# Antibody Fv interface with an Oscillospiraceae putative Se/S carrier protein-like domain

Target sequence: MDCCVIVFSSTHSAMRAEKHLTGRFPVTVMPTPRAVSASCGISLRFPPGDAAGVRAAMEELPGERGCWEIYRLAPDGKADPIVPA

Starting Fv: VH: EVQLVESGAEVKKPGASVKVSCKASGYTFTGYDMHWVRQAPGQRLEWMGWIRPETGYTKYSQKFQDRVTITRDTSASTAYMELSSLRSEDTAIYYCARDLHPLGITEEVENQPGIEYWGQGTLVTVSS VL: QSALTQPASVSGSPGQSITISCTGTSSDGINMEYVSWFQQHPGKAPKLMLYDVSERASGVSSRFSGSKSGNTASLTISGLQAEDEADYYCSSYVLGGTYVFGGGTKLTVL

In silico complex, binder last:
């Protein structure tokens, strides 16, 4: 499956992000992919076309800077970080 | 000052529907999600769902999702909760309540999930 | 039936401290990081007392404090007063965008 995921440093950060993004983007809770090293086992999945919007929305949460990263997942399970343009 | 003013009490027969309104003032209506919570006489609070007024997006409790519809009119700063196929156990006070989490663009405040300001409640009585 | 579990009742005398517990499970997606506490007097709407486990809502006395340990949040009321007699509910955000309330605790001030 070709998708993007947000991974988090903590459950606190994951749940706050979920509340913030729900209803704005089609985010879905999922286990953190094994290909991604992260402190929190909870991640949010969303379509790649929303990556720019999701990043902008996450940046509205100033207390969360440095607590999340966005990855693009390939169908084979490989994960590549998406960095700001 | 934030105020949530609900519509008046209702008496309904089993099988009917009820629609309760909640008019908001003292803040930007589209800036916060709105919850609906009910409480049967002498019983605990039950969360029913919330709506995001800007988009109309809703989330519902699994218990109520087949019978509840939450809507809003942004031009009237008013949220609505409609419960269909009423039964006697739906006799309760129905509250609207504003979410703690501000929506949109702000750089100053940590935002966290929660329920903050409550309406006065609307008694809905279902009896034959 | 995800639940936040509270004792049905607690009691204390004026001037004492009491604690009300609220226990959830992480397997149900309940996050004890975002627990809120509400006070409800008879015939009144609930009033937010604490949010984010320990943050006091505006105008709430410092006699009310909150904490958590593991999957249990606690509301502590010090210096009990007759006006504290009420029902107390915890609530929490649940993963997946929903919310849950505890069953409520009746506080009696003897």
């Amino acid at each position: 499956m070709d998708c993007c995921v947000i991974v988090f440093s903590s459950t606190h950060s994951a749940m706050r992000a979920e509340k913030h993004l729900t209803g704005r983007f089609p985010v879905t809770v999922m286990p953190t992919p094994r290909a991604v090293s992260a402190s929190c086992g909870i991640s949010l999945r969303f379509p790649p076309g929303d990556a720019a919007g999701v990043r902008a929305a996450m940046e509205e949460l100033p207390g969360e800077r440095g607590c999340w990263e966005i990855y693009r997942l390939a169908p084979d399970g490989k994960a590549d970080p998406i960095v700001p343009a | 000052e934030v105020q949530l003013v609900e519509s008046g009490a209702e008496v309904k027969k089993p099988g009917a529907s009820v629609k309760v309104s909640c008019k908001a003032s003292g803040y930007t209506f589209t800036g916060y999600d709105m919850h609906w919570v009910r409480q049967a006489p002498g019983q605990r609070l039950e969360w029913m769902g919330w709506i995001r007024p800007e988009t109309g997006y809703t989330k519902y409790s699994q218990k109520f999702q087949d019978r509840v519809t939450i809507t809003r009119d942004t031009s009237a700063s008013t949220a609505y909760m409609e419960l269909s196929s009423l039964r006697s156990e739906d006799t309760a006070i129905y509250y609207c309540a504003r979410d703690l989490h501000p929506l949109g663009i702000t750089e100053e405040v940590e935002n966290q999930p929660g329920i903050e300001y409550w309406g006065q409640g609307t008694l809905v009585t279902v009896s034959s | 039936q995800s639940a936040l579990t509270q004792p049905a009742s607690v009691s204390g005398s004026p001037g004492q401290s009491i604690t009300i517990s609220c226990t959830g499970t992480s397997s149900d997606g309940i996050n004890m990081e975002y627990v809120s506490w509400f006070q409800q007097h008879p015939g009144k709407a609930p009033k937010l007392m604490l949010y984010d486990v320990s943050e006091r809502a505006s105008g709430v006395s410092s006699r009310f404090s909150g904490s958590k340990s593991g999957n249990t949040a606690s509301l502590t009321i010090s210096g009990l007063q007759a006006e504290d007699e009420a029902d107390y509910y915890c609530s929490s955000y649940v993963l997946g965008g929903t919310y849950v309330f505890g069953g409520g605790t009746k506080l009696t001030v003897l």

The site on this putative Se/S carrier protein-like domain-containing protein ran along a helix bearing His12, Met15, Arg16, Glu18, Lys19, His20 and Thr22, and into the Gly23–Pro26 loop. Ile42, Glu60 and Pro62 lay nearby.

Antibody residues are marked HC (heavy chain) or LC (light chain), and unmarked residues belong to the target. Numbering is sequential along each chain. All structures and binding effects here were computed and would need experiments to confirm them.

## Light-chain loops and CDR-H3 along the helix

When LC Y93H + G97S was introduced into the starting design, predicted binding was greatly weakened. LC Tyr93 had packed against Met15, Glu18 and Lys19, hydrogen bonding to Glu18 and the Lys19 backbone, while LC Gly97 only grazed Glu18. The mutant had no reliable pose. Histidine may have been too short for those bonds, though the serine could also have contributed.

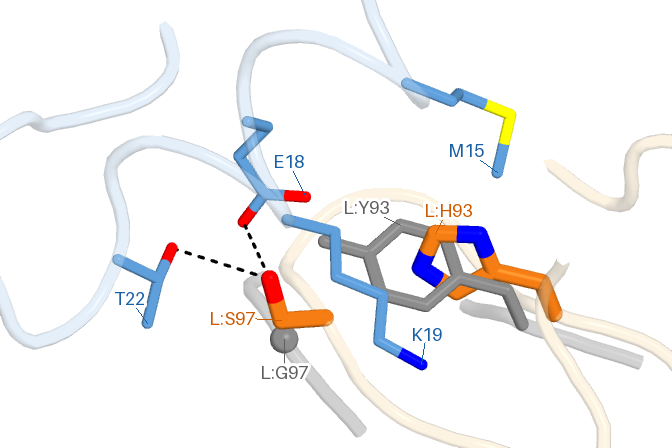
LC Y93H + G97S near Met15, Glu18 and Lys19, with old side chains gray, new ones orange and target residues blue. Only one of the repeated predictions is pictured each time, with dashes for its possible hydrogen bonds; the description keeps to bonds found in a majority of the models.

For HC G104P + LC E33D, the computed binding call was far weaker than for the start. HC Gly104 had brushed Glu60, and LC Glu33 had rested against His12. No dependable complex emerged, perhaps because proline constrained CDR-H3 or the shorter acid fell short of His12.

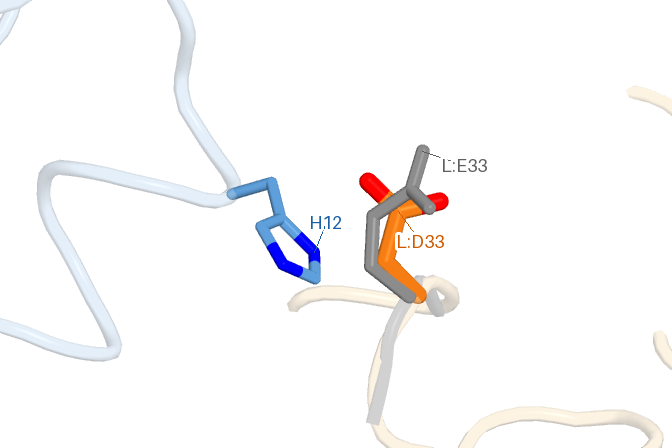
LC E33D beside His12, overlaid on the earlier pose.

The predicted affinity conferred by HC E110M + LC Y93R trailed the start badly. Methionine could not reproduce HC Glu110's salt bridge to Arg16, and arginine replaced LC Tyr93's ring with a positive charge near Lys19. Either could explain the uncertain pose.

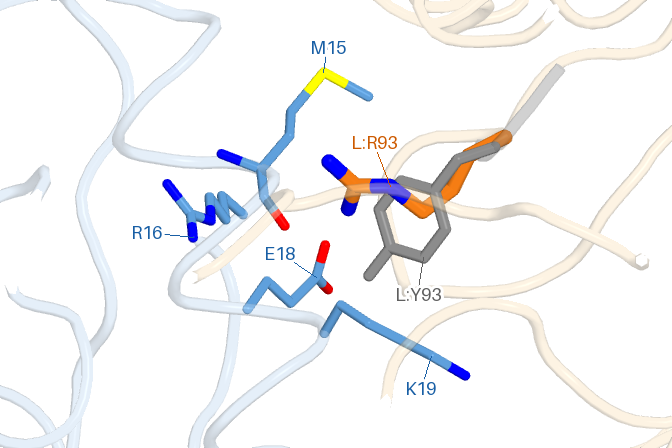
LC Y93R near Met15, Glu18 and Lys19, overlaid on the earlier pose.

With LC Y93D + G97A, modelled binding fell sharply and the Fv found no clear placement. Aspartate lacked the ring that had covered Met15 and might have repelled Glu18. Its effect could not be separated from the alanine's.

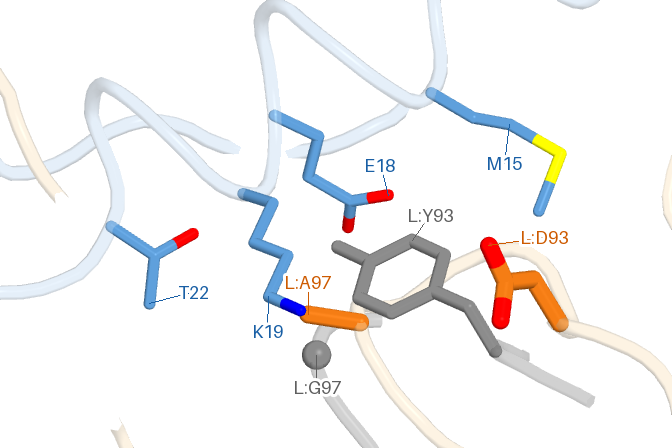
LC Y93D + G97A near Met15, Glu18 and Lys19.

LC Y99V drew a much weaker binding prediction than the start, with no trustworthy pose. LC Tyr99 had hydrogen bonded to Lys19. Valine removed both the hydroxyl and the ring, which may also have supported neighboring loops.

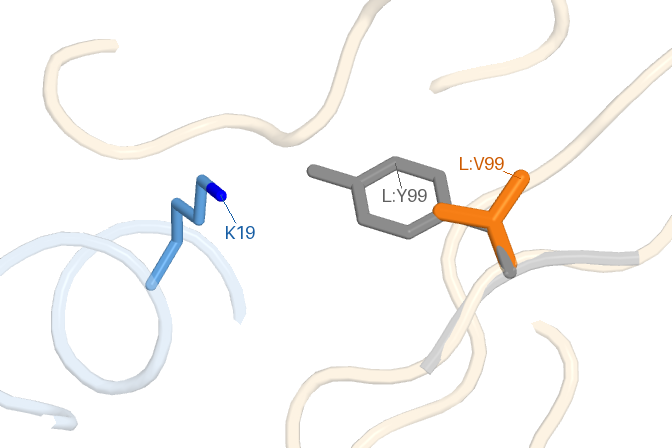
LC Y99V near Lys19, overlaid on the earlier pose.

The computed affinity of HC I105H + LC Y99H lay far below the start's. HC Ile105 had only skimmed Glu60, and the new contacts could not be assigned. Histidine perhaps filled LC Tyr99's place poorly, but the HC mutation clouded that reading.

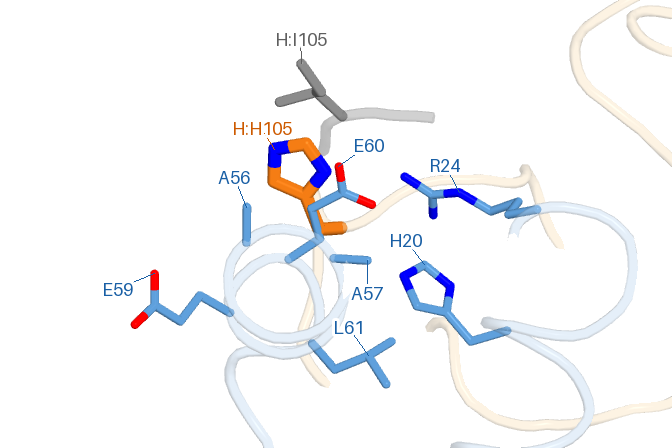
HC I105H near Glu59, Glu60 and Leu61, overlaid on the earlier pose.

When HC T106I + LC L95P was introduced, predicted binding dropped steeply and the pose became unreliable. HC Thr106 had sat at the fringe by Glu60 and Pro62, whereas LC Leu95 had covered hydrophobic Met15 and Ile42. Proline may have shrunk that contact or bent CDR-L3, though it was not tested alone.

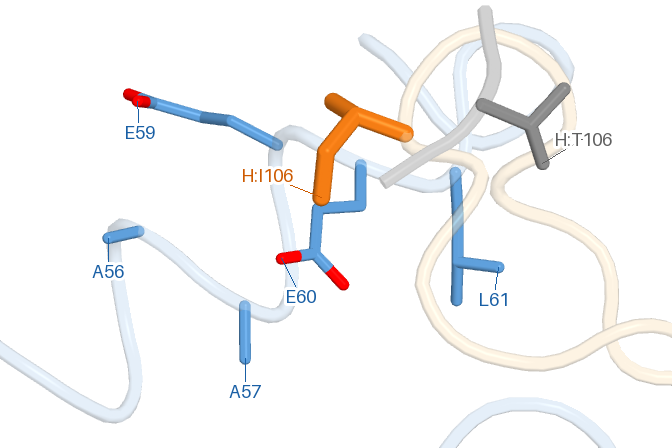
HC T106I near Glu59, Glu60 and Leu61, overlaid on the earlier pose.

## Around Lys19

For HC D99S + LC G96N, the computed call was again far weaker, without a settled pose. Serine removed HC Asp99's salt bridge to Lys19. Asparagine might also have disturbed the turn where the LC Gly96 backbone had hydrogen bonded to Glu18.

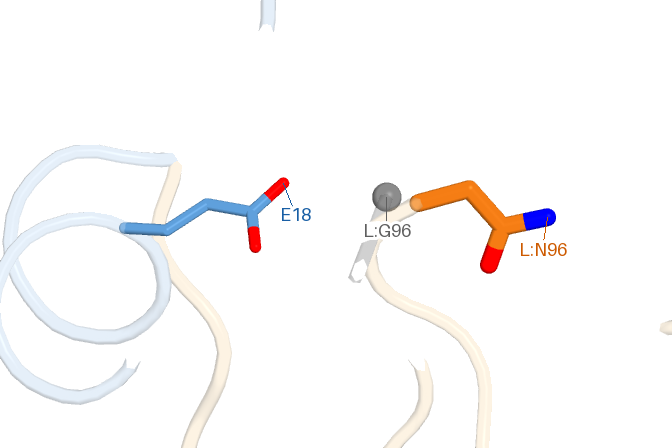
LC G96N beside Glu18, overlaid on the earlier pose.

The predicted affinity conferred by HC H101D far exceeded that of the start. HC His101 had packed against Lys19 and His20 and hydrogen bonded to His20. Aspartate instead formed a salt bridge with Lys19, joining HC Asp33 and HC Asp99, which suggested that this basic patch preferred another acid.

LC Glu33 also gained contact with Thr11 and a hydrogen bond to His12. LC Tyr93 stopped packing on Glu18, and LC Tyr99 lost its bond to Lys19, so that bond alone probably did not explain the earlier LC Tyr99 results. This mutant became the best design so far.

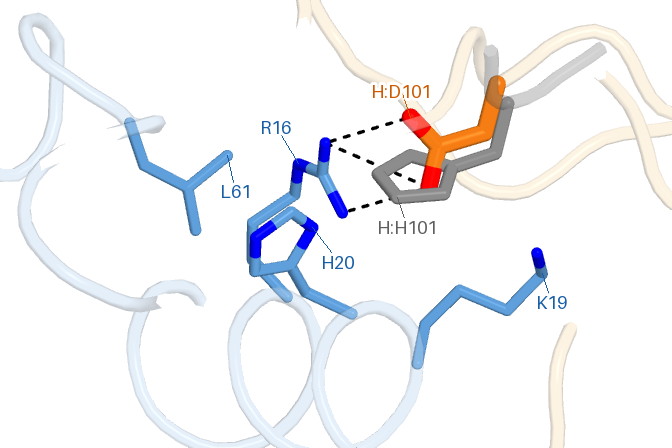
HC H101D near Arg16, Lys19 and His20.

## CDR-H2 and the helix end

When HC Y57D was added to the best design so far, predicted binding was greatly weakened. HC Tyr57 had lain across Thr22 and Gly23, but aspartate reached only Gly23, and LC Glu33 lost its hydrogen bond to His12. This position seemed to need more reach than a short acid offered.

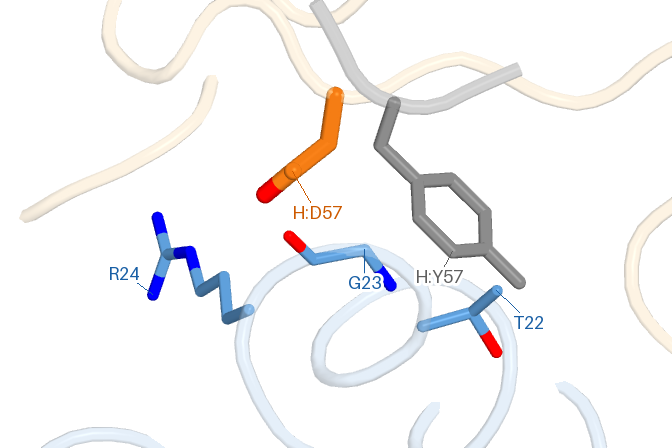
HC Y57D near Thr22, Gly23 and Arg24.

HC D99A + LC Y93I was computed to bind much more weakly than the best design so far. It removed a salt bridge to Lys19 together with the tyrosine's hydrogen bonds, leaving no credible pose. Hydrophobic isoleucine did not rescue the pair, but neither mutation could be blamed alone.

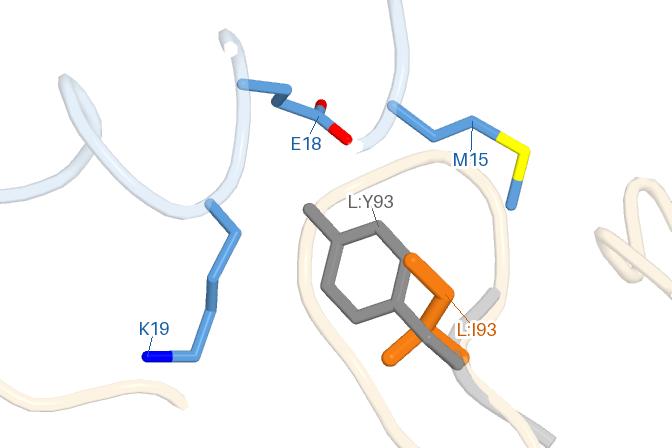
LC Y93I near Met15, Glu18 and Lys19, overlaid on the earlier pose.

The modelled affinity of HC R52D fell far short of the best design so far, and its pose was unresolved. HC Arg52 had hydrogen bonded to the backbone of Lys19 and Thr22. Aspartate could not donate such bonds, which apparently mattered more than relieving the like-charge pairing with Lys19.

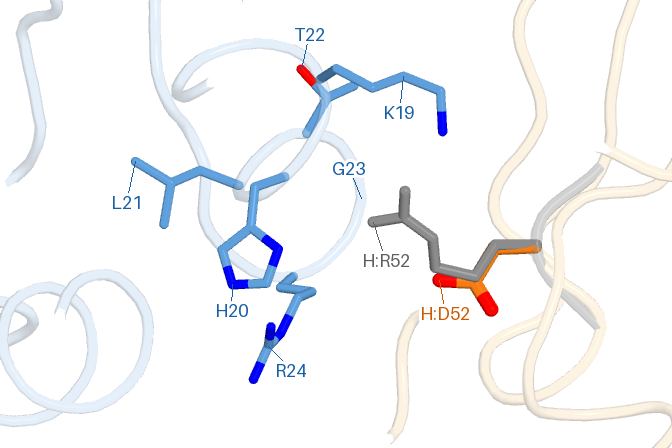
HC R52D near Lys19, His20 and Thr22, overlaid on the earlier pose.

When HC Y57R + P102L was introduced into the best design so far, predicted binding improved. Where tyrosine had only packed, HC Arg57 hydrogen bonded to the backbone of Thr22 and Phe25 and lay against Gly23 and Arg24. HC Arg52 switched a backbone bond from Thr22 to His20, and both it and HC Trp50 gained contact with Gly23.

Neither proline nor leucine at HC 102 made steady target contact. Arginine was thus the likelier contributor, though an effect on CDR-H3 shape remained possible. Both mutations were carried forward.

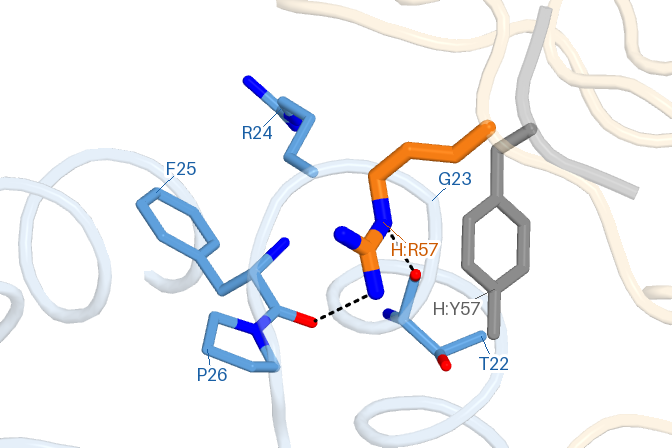
HC Y57R near Thr22, Gly23, Arg24 and Phe25.

For HC R52K + LC D52P, the computed call was far weaker than for the best design so far, with no firm pose. Lysine kept the charge but lacked the guanidinium group that had bridged the Lys19 and His20 backbone. LC Asp52 had scarcely met His12, yet proline could have distorted CDR-L2.

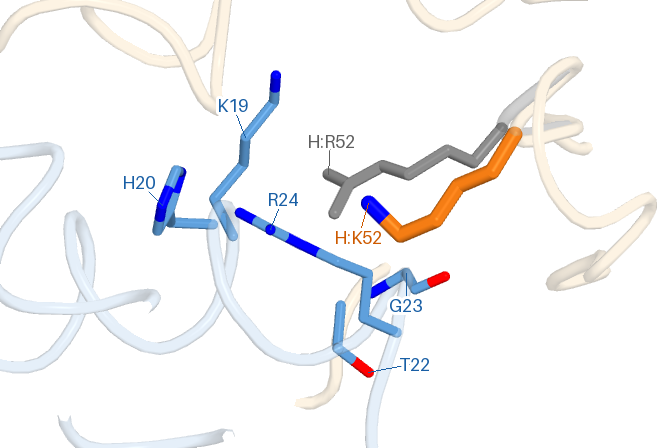
HC R52K near Lys19, His20 and Gly23, overlaid on the earlier pose.

The predicted affinity conferred by HC R57Y + LC G29F trailed that of the best design so far. Tyrosine returned to packing on Thr22 and Gly23 without the backbone bonds, and the accompanying HC Trp50 and HC Arg52 shifts reversed. A new hydrogen bond from LC Asp52 to His12 and packing of LC Tyr99 on Lys19 did not compensate. LC position 29 made no steady contact in either form, so the result supported a role for HC Arg57 without isolating it.

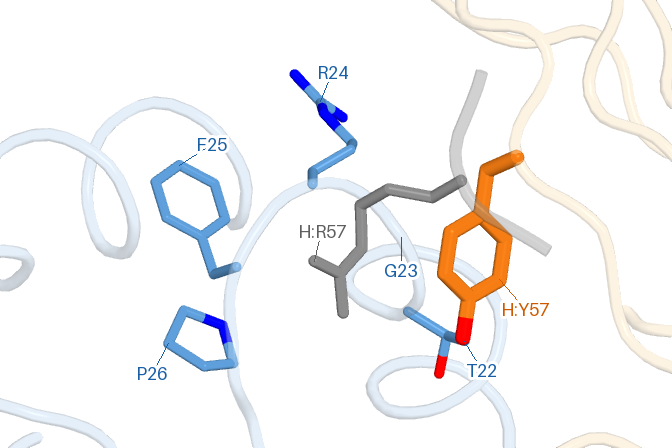
HC R57Y near Thr22, Gly23, Arg24 and Phe25.

## CDR-H3 beside Lys19

When HC P113S was introduced into the best design so far, modelled binding weakened greatly. Proline had packed against Lys19, which serine hardly reached. The HC Asp33 salt bridge to Lys19 and the HC Lys59 contact with Thr22 also disappeared. The ring may have held the lysine among its acidic partners.

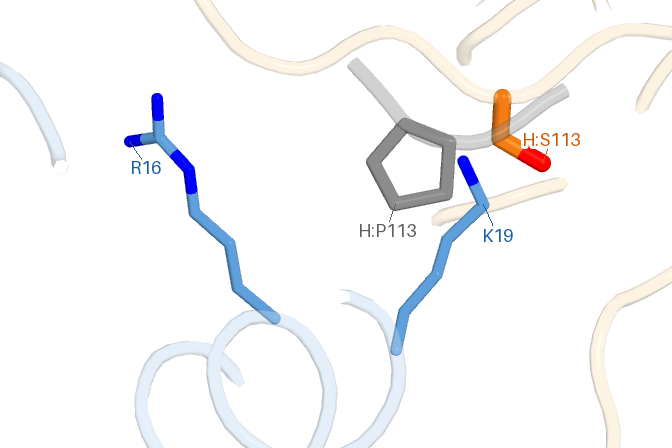
HC P113S near Arg16 and Lys19.

HC D99W drew a far weaker binding prediction than the best design so far and gave no reliable pose. Tryptophan removed a salt bridge to Lys19 and may have crowded the site. Since the serine and alanine mutants had also fared poorly, albeit with second mutations, lost charge was a plausible common cause.

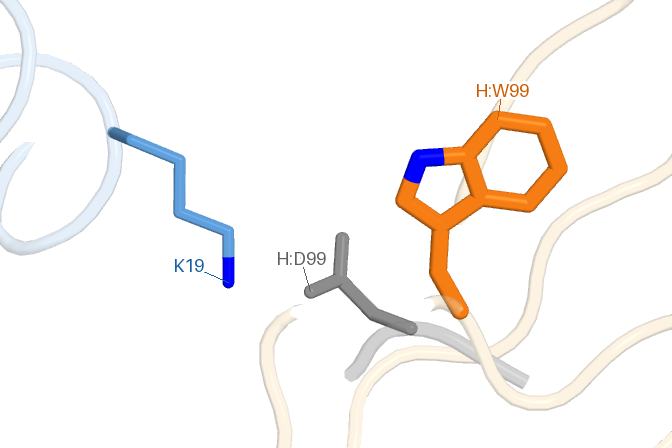
HC D99W near Lys19, overlaid on the earlier pose.

## The resulting complex

The best design overall carried HC Y57R + H101D + P102L, with the LC unchanged. It was predicted to bind far better than the start, with moderate confidence in its interface.

Final Fv: VH: EVQLVESGAEVKKPGASVKVSCKASGYTFTGYDMHWVRQAPGQRLEWMGWIRPETGRTKYSQKFQDRVTITRDTSASTAYMELSSLRSEDTAIYYCARDLDLLGITEEVENQPGIEYWGQGTLVTVSS VL: QSALTQPASVSGSPGQSITISCTGTSSDGINMEYVSWFQQHPGKAPKLMLYDVSERASGVSSRFSGSKSGNTASLTISGLQAEDEADYYCSSYVLGGTYVFGGGTKLTVL

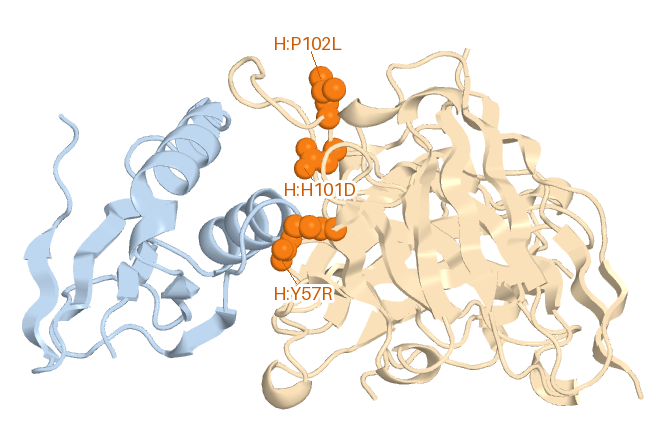
The whole final complex, with the target pale blue, the Fv pale orange and side chains differing from the start as orange spheres.

## What the target wants

The predictions favored acids around Lys19: HC Asp33, HC Asp99 and HC Asp101, the last also pairing with Arg16 in the final model. HC Pro113 supplied packing against the lysine.

At the helix end and adjoining loop, they favored long hydrogen-bond donors, HC Arg52 and HC Arg57, which reached the target backbone despite nearby positive charges. Aspartate was disfavored at both positions.

On the LC side, they favored keeping Tyr99, along with LC Tyr93 for packing and hydrogen bonding, and hydrophobic LC Leu95 over Met15 and Ile42. Evidence for the latter two came only from paired mutations. LC Glu33 and LC Tyr34 held His12.

Overall, the models argued against removing acid or packing around Lys19, shortening the CDR-H2 arginines, or replacing the CDR-L3 tyrosines.